Substitutions in an antibody Fv modelled against a HigB family toxin

The starting design was an antibody Fv whose two chains sat on adjoining surfaces of the target, a bacterial HigB family toxin from a type II toxin-antitoxin system.

Target sequence: MHIISWAKIRDFVDQHPTSLGSMRTWFDCLESRMYKDFNDLRTIFPSVDRVRLKSGQDRYVFNVAGNNYRIICGIHFNRGKVYIRFVLTHAEYDKGAWKHE

Starting design: VH: DVQLQESGPSLVKPSQTLSLTCSVTGDSITNGYWSWIRKFPGNRLEYMGYVNFKGNINYNPSLKSRISITRDTSKNQYYLDLNSVTTEDTATYYCANLVEGYWGQGTLVTVSA VL: DIVLTQSPATLSVTPGNSVSLSCRASQSVYFFLHWYQQKSHESPRLLIKYADKLNSGIPSRFSGSGSGTDFTLSINSVETEDFGMYFCQQYGSSSWTFGGGTKLEIK

The two are predicted to dock like this:
Amino acid sequence: MHIISWAKIRDFVDQHPTSLGSMRTWFDCLESRMYKDFNDLRTIFPSVDRVRLKSGQDRYVFNVAGNNYRIICGIHFNRGKVYIRFVLTHAEYDKGAWKHE
Amino acid sequence: DVQLQESGPSLVKPSQTLSLTCSVTGDSITNGYWSWIRKFPGNRLEYMGYVNFKGNINYNPSLKSRISITRDTSKNQYYLDLNSVTTEDTATYYCANLVEGYWGQGTLVTVSA
Amino acid sequence: DIVLTQSPATLSVTPGNSVSLSCRASQSVYFFLHWYQQKSHESPRLLIKYADKLNSGIPSRFSGSGSGTDFTLSINSVETEDFGMYFCQQYGSSSWTFGGGTKLEIK
């Protein structure tokens, strides 16, 4: 899959330098192969969740470094493209502000 | 099957504005980062700027007083205007998606009286 | 701006030998570094993504390594089609830059 909005990873690592290693691991796993659908994605990312927004759009929520970080993506499986919407600490994720955007 | 194609004049007089068009097929310019790059005589590449998937603009600081990048999503095209050119702006100009590695063929623009 | 310093400026090699090209960043670009090849009269060709990922359709004799500030492009058993210019390019900051290039030429 191609991660289009990679700058969100860069900006998060700038704010959270200890996240670099785990963010690289997540990035590499996603970039290294094509995933056909959500079920295929779960074979590599067993903790990934799919959340349907009120708009009808799906969001995919990844756990990174256990529960330390969350990455929230839009994914176009047919085009092989990934759009990072948010990169959050656990605390930021629990506040739920990401659901409104 | 993503293709980028530059178009515009090959000769521009000093002090004029250099205007180029990039036509994109096989992908939408609302996906990713769409850049202008130039190659000077002597094989030096210079990043000029991009327009991204949200329409946000980034310019090379050395050019920011003279450069404008715009887009038309209905035509799937994006544009370069470089104001007040001199002979030092003579280069081959490329449109590119640097993150994906897609490049146009390039167009030589000569700035000469 | 992040300055990318490539060395050597010119590298002469006999086909069949292996070479390494250096790119050094003035500050960390993390892993957001690409390697491009440009042959005469052609557009640049993306070889290596994100410091060490081989781009689709690129021969496996090309490899990349490094992170942060020090990066290397390696070519195992150089072929005659490999001669040309090699550039590193970073987007680890808001201002993207290219290195000055290394010319790979026949010895």
């Amino acid at each position: 899959m191609h991660i289009i909005s990679w700058a969100k990873i860069r900006d998060f690592v700038d704010q959270h330098p200890t996240s670099l290693g785990s963010m690289r691991t997540w990035f590499d796993c996603l970039e290294s192969r094509m995933y056909k659908d959500f079920n295929d994605l779960r074979t590599i990312f067993p903790s990934v969740d799919r959340v349907r927004l009120k708009s009808g759009q799906d969001r995919y929520v990844f756990n990174v470094a256990g529960n330390n970080y969350r990455i929230i993506c839009g994914i176009h499986f047919n085009r092989g493209k990934v759009y990072i919407r948010f990169v959050l600490t656990h605390a930021e994720y629990d506040k739920g502000a990401w659901k409104h955007e | 099957d993503v293709q980028l194609q530059e178009s515009g004049p090959s000769l521009v007089k000093p002090s004029q504005t250099l205007s180029l068009t990039c036509s994109v097929t096989g992908d939408s310019i609302t996906n990713g980062y769409w850049s202008w790059i130039r190659k000077f005589p002597g094989n030096r590449l210079e990043y000029m700027g991009y327009v991204n998937f949200k329409g946000n603009i980034n310019y090379n600081p050395s050019l920011k007083s003279r450069i404008s990048i715009t887009r038309d999503t209905s035509k799937n095209q994006y544009y370069l205007d470089l104001n007040s050119v001199t002979t030092e702006d003579t280069a081959t100009y490329y449109c590119a998606n640097l993150v994906e590695g897609y490049w146009g063929q390039g167009t030589l623009v000569t700035v000469s009286a | 701006d992040i300055v990318l310093t490539q060395s050597p400026a010119t590298l002469s090699v006999t086909p069949g030998n292996s070479v390494s090209l250096s790119c050094r960043a003035s500050q960390s670009v993390y892993f957001f570094l690409h390697w491009y090849q440009q042959k005469s009269h052609e557009s640049p060709r993306l070889l290596i993504k994100y410091a060490d990922k081989l781009n689709s359709g690129i021969p496996s004799r090309f490899s990349g390594s490094g992170s942060g500030t020090d990066f290397t492009l390696s070519i195992n058993s150089v072929e005659t089609e490999d001669f040309g210019m090699y550039f590193c390019q970073q987007y680890g900051s808001s201002s993207w830059t290219f290195g000055g290039g290394t010319k790979l030429e026949i010895k």

Residues are numbered sequentially along each chain, not by an antibody convention. Every structure and every effect on binding described here was computed, and none was measured.

The light chain lay mainly across the target's helices. Light-chain Y30, F31 and Y50 covered a patch formed by target V13, L20, R24 and F27, while light-chain D52 and K53 made salt bridges with target R24 and D28, respectively. Target W6, in a loop near the N terminus, was held by light-chain F32, Y91 and W96 together with heavy-chain V99. Heavy-chain F53 and E100 rested on the same loop, and heavy-chain D27 and N31 reached target K81 and Y83 on a strand. This design served as the first lead.

Variant 1. The substitution was F to D at light-chain position 31, in CDR-L1, where the phenyl ring had packed against target L20, R24 and F27. Predicted affinity was lower than for the current lead, and the complex could not be modelled with confidence. Aspartate might in principle pair with the arginine, but it probably could not replace the ring's fit against this largely nonpolar patch.

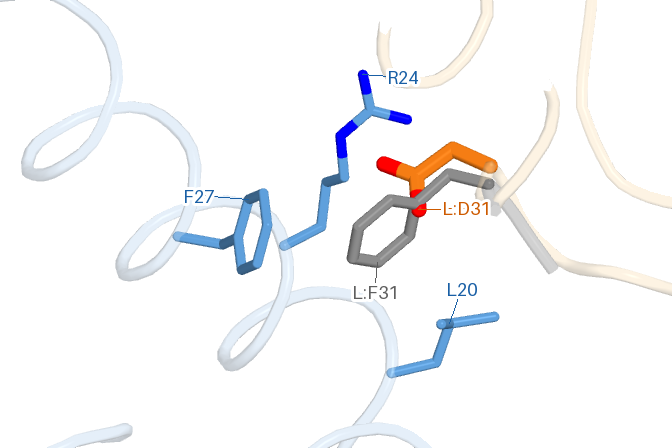
Light-chain F to D at position 31, laid onto the earlier design's pose beside target L20, R24 and F27, with the old side chain gray, the new one orange and target residues blue. Here and below, any dashes link polar atoms that lie close in one sampled model; the text goes by what most predictions agree on, which may be fewer bonds.

Variant 2. Two light-chain substitutions were combined, F to L at position 31 and D to P at position 52. The phenylalanine had covered target L20, R24 and F27, and the CDR-L2 aspartate had formed a salt bridge with R24. The pair was disfavored by the calculation, and no reliable pose emerged. Proline removes the charge and constrains the backbone, while leucine lacks a flat ring, so either could have been responsible.

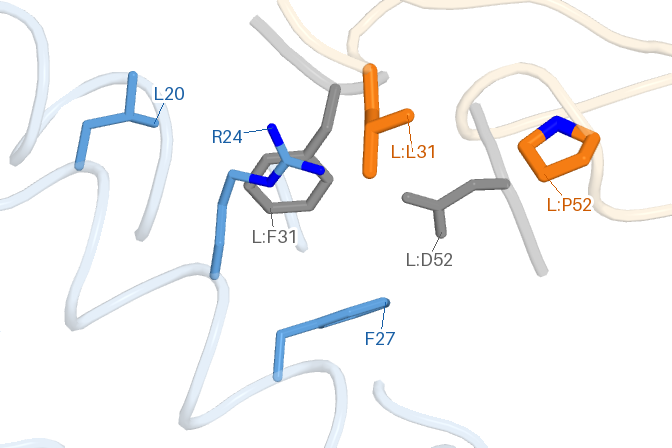
Light-chain F to L at position 31 and D to P at position 52, with target L20, R24 and F27.

Variant 3. Y was changed to L at light-chain position 50, in CDR-L2. The tyrosine had packed on target F27 and made a backbone hydrogen bond with target R24. This variant was a poorer predicted binder, with an uncertain placement on the target. Leucine is hydrophobic but shorter and has no hydroxyl, which suggested that the site suited tyrosine's reach and aromatic surface.

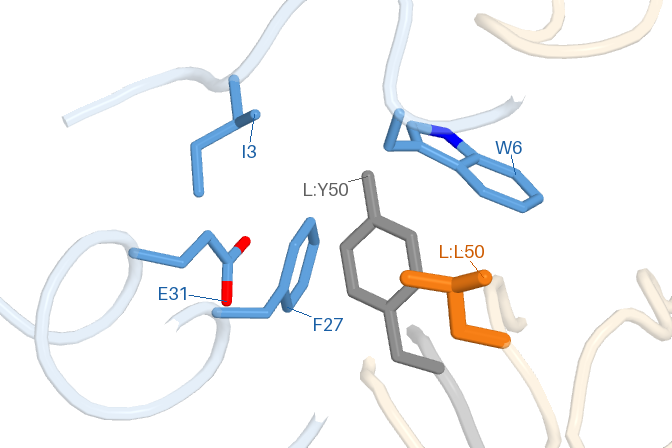
Light-chain Y to L at position 50, with target I3, W6, F27 and E31.

Variant 4. The substitution G to T at light-chain position 92 altered a CDR-L3 residue that had only grazed target R10. It underperformed in silico and yielded no dependable model of the complex. So slight a contact did not explain the result. The loop may have needed glycine's backbone freedom, or there may have been little room for a side chain.

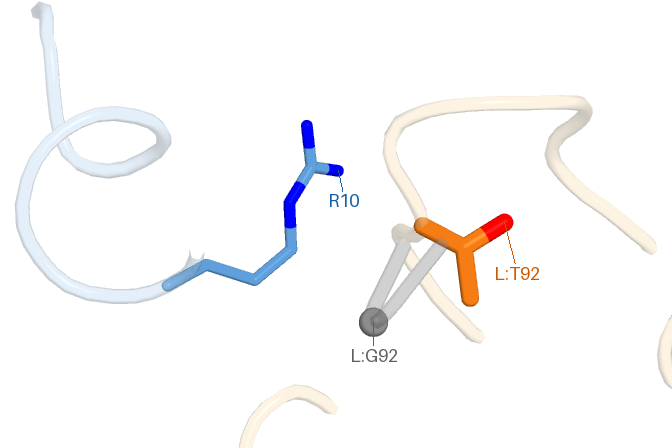
Light-chain G to T at position 92, laid onto the earlier design's pose near target R10.

Variant 5. F was changed to M at light-chain position 31, replacing the ring that lay against target L20, R24 and F27. The calculation disfavored the substitution, and the binding mode was left unresolved. Methionine is nonpolar and similar in bulk, but it is flexible, so hydrophobicity alone appeared insufficient here.

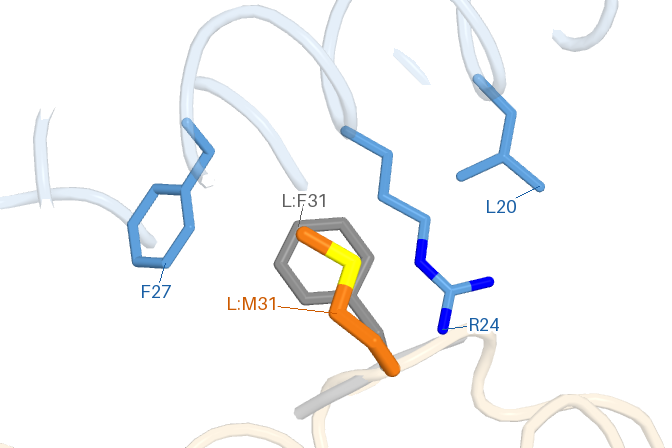
Light-chain F to M at position 31, with target L20, R24 and F27.

Variant 6. In CDR-L3, S was changed to E at light-chain position 93, which had made a backbone hydrogen bond with target R10. Predicted affinity was lower, and the variant could not be placed reliably. Although glutamate could complement the arginine, target D14 lies one helical turn away, and the longer acidic side chain may have been repelled or crowded.

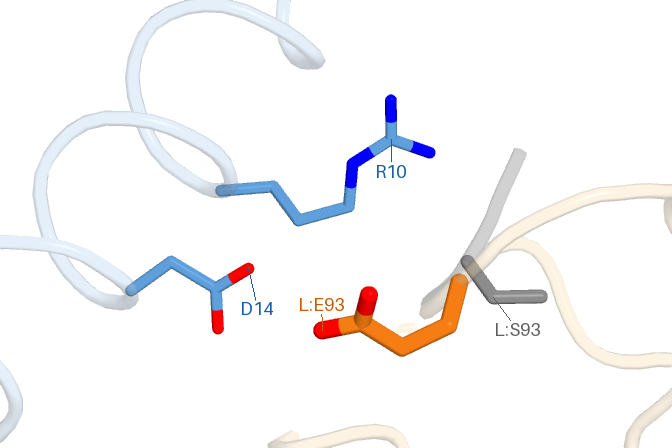
Light-chain S to E at position 93, laid onto the earlier design's pose near target R10 and D14.

Variant 7. The substitution F to L at light-chain position 31, the residue packed on target L20, R24 and F27, was now made alone. It gave a poorer predicted binder whose pose remained in doubt. Leucine was thus enough to cause a loss without the proline of variant 2, probably because a branched aliphatic group could not reproduce the ring's fit.

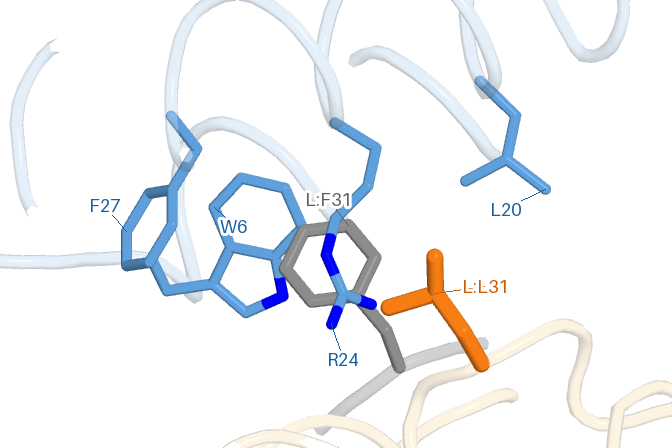
Light-chain F to L at position 31, with target W6, L20, R24 and F27.

Variant 8. F was changed to Y at light-chain position 31, adding a hydroxyl to the ring that contacted target L20, R24 and F27. The variant underperformed the current lead in silico, again without a trustworthy pose. The hydroxyl may have been crowded or buried without a partner. Together with the aspartate, leucine and methionine results, this suggested a site closely matched to phenylalanine.

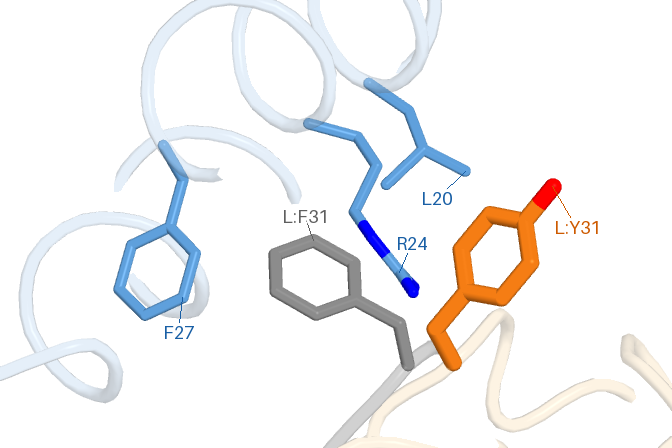
Light-chain F to Y at position 31, with target L20, R24 and F27.

Variant 9. Y was changed to L at light-chain position 91, in CDR-L3. The tyrosine had packed on target W6 and made a backbone hydrogen bond with target R10. Predicted affinity was higher, and the variant became the current lead. Leucine kept the packing on W6, although the hydrogen bond was absent from this model and heavy-chain E100 no longer touched target H2. The contacts did not account for the gain, but a more compact nonpolar side chain may have let the tryptophan settle more easily between the chains.

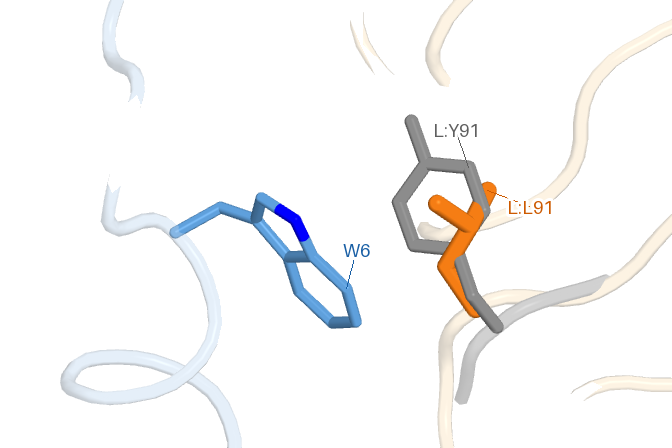
Light-chain Y to L at position 91, with target W6.

Variant 10. The substitution was N to E at heavy-chain position 31, in CDR-H1. In the current lead, the asparagine had a hydrogen bond to target Y83 and a backbone hydrogen bond with target K81. The calculation favored the substitution, and it was carried forward alongside light-chain L91. The glutamate packed against target R79, K81 and Y83 and formed salt bridges with R79 and K81. Heavy-chain E100 also returned to target H2, packing on it and hydrogen bonding to it. The added length and negative charge probably suited this basic part of the target.

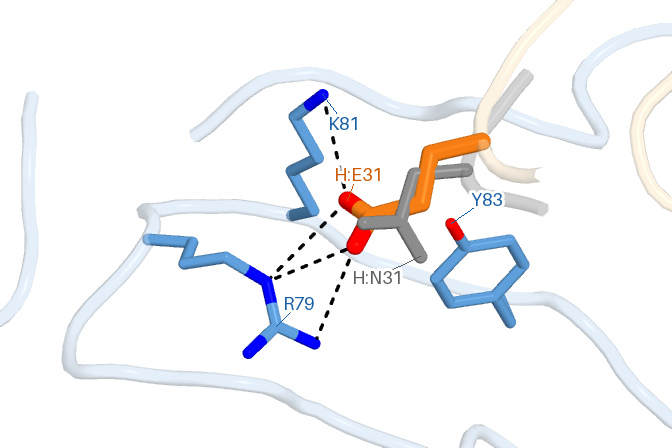
Heavy-chain N to E at position 31, with target R79, K81 and Y83.

Variant 11. T to V at heavy-chain position 30 was combined with L to V at light-chain position 91. The CDR-H1 threonine had made only marginal contact with target Y83, while the leucine in the current lead had packed on target W6 and made a backbone hydrogen bond with target R10. Predicted affinity was much lower, and no credible pose was obtained. Valine may have been too short to support W6, or losing the threonine hydroxyl may have disturbed CDR-H1. The two effects could not be separated.

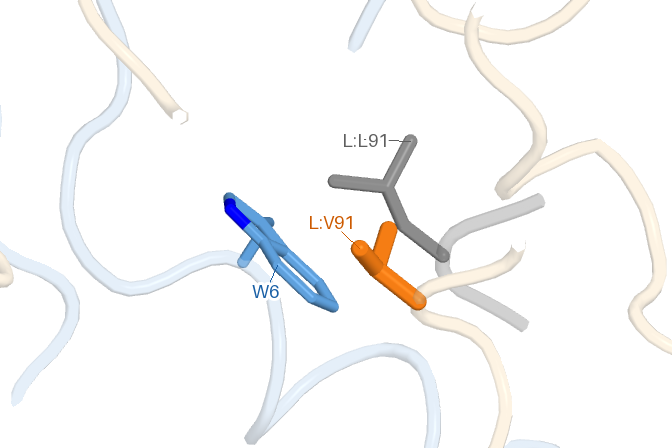
Light-chain L to V at position 91, with target W6.

Variant 12. E was changed to W at heavy-chain position 31, where the glutamate had paired with target R79 and K81 and packed on Y83. The result was a poorer predicted binder than the current lead. Tryptophan packed on target H76, K81 and Y83, and heavy-chain E100 picked up a salt bridge with K81, but the contact with R79 was gone. Aromatic surface apparently did not make up for the lost charge pairing.

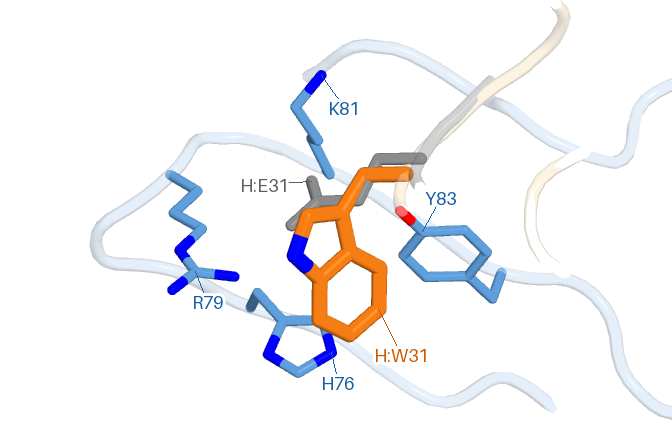
Heavy-chain E to W at position 31, with target H76, R79, K81 and Y83.

Variant 13. The light chain received F to M at position 32 and Y to Q at position 50. The CDR-L1 phenylalanine had packed on target W6, I9 and R10, and the tyrosine on target F27. The combination was disfavored by the calculation. Methionine retained only W6, while glutamine still touched F27 and made a backbone hydrogen bond with target R24. Light-chain Y30 and F31 came into contact with W6, but heavy-chain V99 lost it. Light-chain Y30 also stopped packing on target D14, and heavy-chain E31 lost its salt bridge with target K81. Replacing both rings with flexible side chains probably loosened the packing around W6, though neither substitution could be singled out.

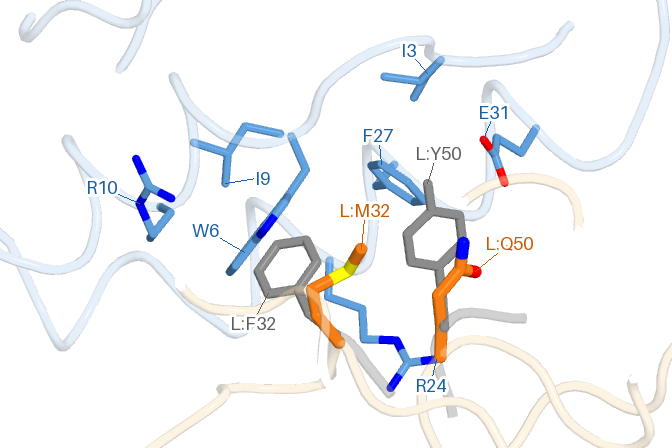
Light-chain Y to Q at position 50 and F to M at position 32, with target I3, W6, I9, R10, R24, F27 and E31.

Variant 14. G was changed to E at light-chain position 92, which had been in faint contact with target R10. The variant underperformed by a wide margin in silico, and its placement was unreliable. Any attraction to R10 may have been offset by nearby target D14. Since neutral threonine had also been disfavored, a need for glycine's small size or flexibility was the simpler inference.

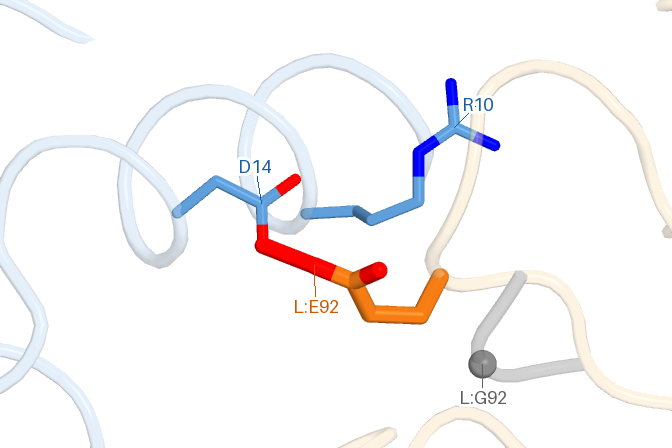
Light-chain G to E at position 92, with target R10 and D14.

Variant 15. F to Y at heavy-chain position 53 was combined with L to F at light-chain position 33. The CDR-H2 phenylalanine had packed on target I4, S5 and Y83, whereas the CDR-L1 leucine had no consistent contact with the target. The pair outperformed the current lead in silico, and both substitutions were retained. Heavy-chain Y53 packed on I4 and Y83, and light-chain F33 stayed off the target. Heavy-chain Y33 gained packing on I4, and heavy-chain E31 gained hydrogen bonds to target H76 and Y83 while giving up its salt bridge with K81. Light-chain F32 lost target I9, and light-chain S93 lost its backbone hydrogen bond with target R10. The tyrosine may have reseated the heavy chain, or the new phenylalanine may have adjusted the light-chain loops from within, so the credit could not be assigned.

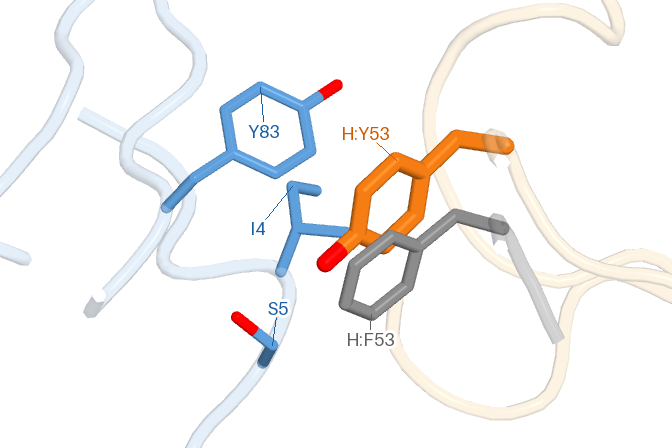
Heavy-chain F to Y at position 53, with target I4, S5 and Y83.

Variant 16. E was changed to L at heavy-chain position 100, in CDR-H3. The glutamate had packed on and hydrogen bonded to target H2 and formed a salt bridge with target K81. Predicted affinity was essentially unchanged, and the current lead was kept. The Fv adopted a different pose, in which the leucine packed on target P17. The tie therefore compared different binding modes and did not show that the glutamate was dispensable in the original one.

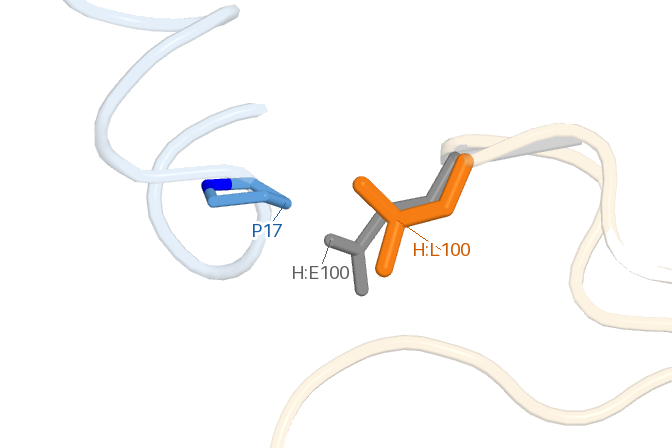
Heavy-chain E to L at position 100, with the old binder laid onto the new pose near target P17.

Variant 17. The substitution Y to A at heavy-chain position 53 removed the ring that had rested on target I4 and Y83. Predicted affinity was lower. Alanine made no lasting contact with the target. Heavy-chain E31 also lost its hydrogen bond to target H76, light-chain F32 its packing on target F27, and light-chain L91 its backbone hydrogen bond with target W6. A well-fitted ring here probably helped to steady both chains on the target.

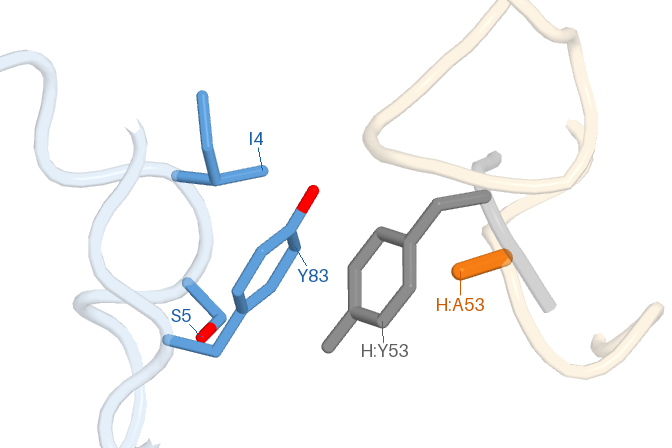
Heavy-chain Y to A at position 53, with target I4, S5 and Y83.

Variant 18. Y to W at heavy-chain position 53 was combined with K to R at light-chain position 53. The tyrosine had packed on target I4 and Y83, and the CDR-L2 lysine had paired with target D28 while lying near the like charge of target R24. The variant was a poorer predicted binder. Tryptophan packed on I4, S5 and Y83, and arginine kept the salt bridge, hydrogen bonded to the D28 backbone and touched target E31. However, heavy-chain E31 lost its hydrogen bond to target H76, light-chain Y50 its packing on target W6, and light-chain L91 its backbone hydrogen bond with W6. Either larger side chain may have shifted the Fv, gaining local contacts at the expense of others.

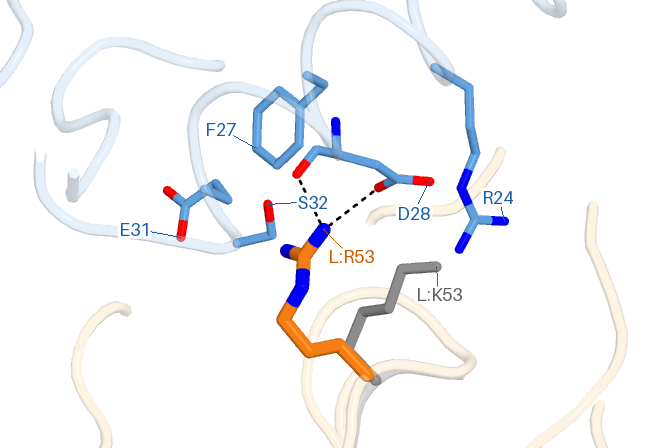
Light-chain K to R at position 53, with target R24, F27, D28, E31 and S32.

The best design overall was variant 15. It carried N to E at position 31 and F to Y at position 53 in the heavy chain, and L to F at position 33 and Y to L at position 91 in the light chain. Its predicted affinity was much higher than that of the starting design, and its interface was modelled with confidence.

Final design: VH: DVQLQESGPSLVKPSQTLSLTCSVTGDSITEGYWSWIRKFPGNRLEYMGYVNYKGNINYNPSLKSRISITRDTSKNQYYLDLNSVTTEDTATYYCANLVEGYWGQGTLVTVSA VL: DIVLTQSPATLSVTPGNSVSLSCRASQSVYFFFHWYQQKSHESPRLLIKYADKLNSGIPSRFSGSGSGTDFTLSINSVETEDFGMYFCQQLGSSSWTFGGGTKLEIK

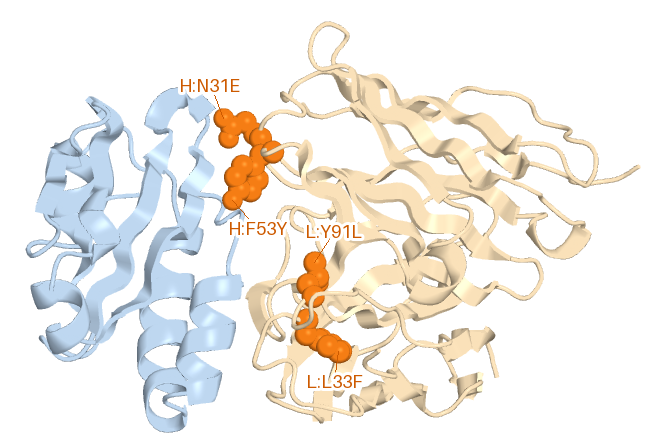
The whole final complex, with the target pale blue, the binder pale orange and the side chains that differ from the starting design shown as orange spheres.

For this target, the predictions favored nonpolar packing around W6 and F27, flanked by complementary charges. Target W6 was held by light-chain F32, Y50 and L91 and heavy-chain V99, with leucine preferred to tyrosine at light-chain position 91. The helical patch of target L20, R24 and F27 favored phenylalanine at light-chain position 31 over every alternative tried, and tyrosine at light-chain position 50. Light-chain Y30 extended this surface to target V13 and D14, and light-chain D52 and K53 paired with target R24 and D28, although these three binder residues were never varied alone.

On the heavy-chain side, the predictions favored glutamate at position 31, facing target H76, R79, K81 and Y83, with heavy-chain D27 and E100 supplying further negative charge at K81. Target I4 and Y83 were best served by a single aromatic ring at heavy-chain position 53, where tyrosine came in together with light-chain F33. The calculations argued against adding a side chain at light-chain position 92, placing glutamate at light-chain position 93, replacing light-chain F31 or Y50, trading heavy-chain E31 for aromatic bulk, and shortening heavy-chain Y53 to alanine.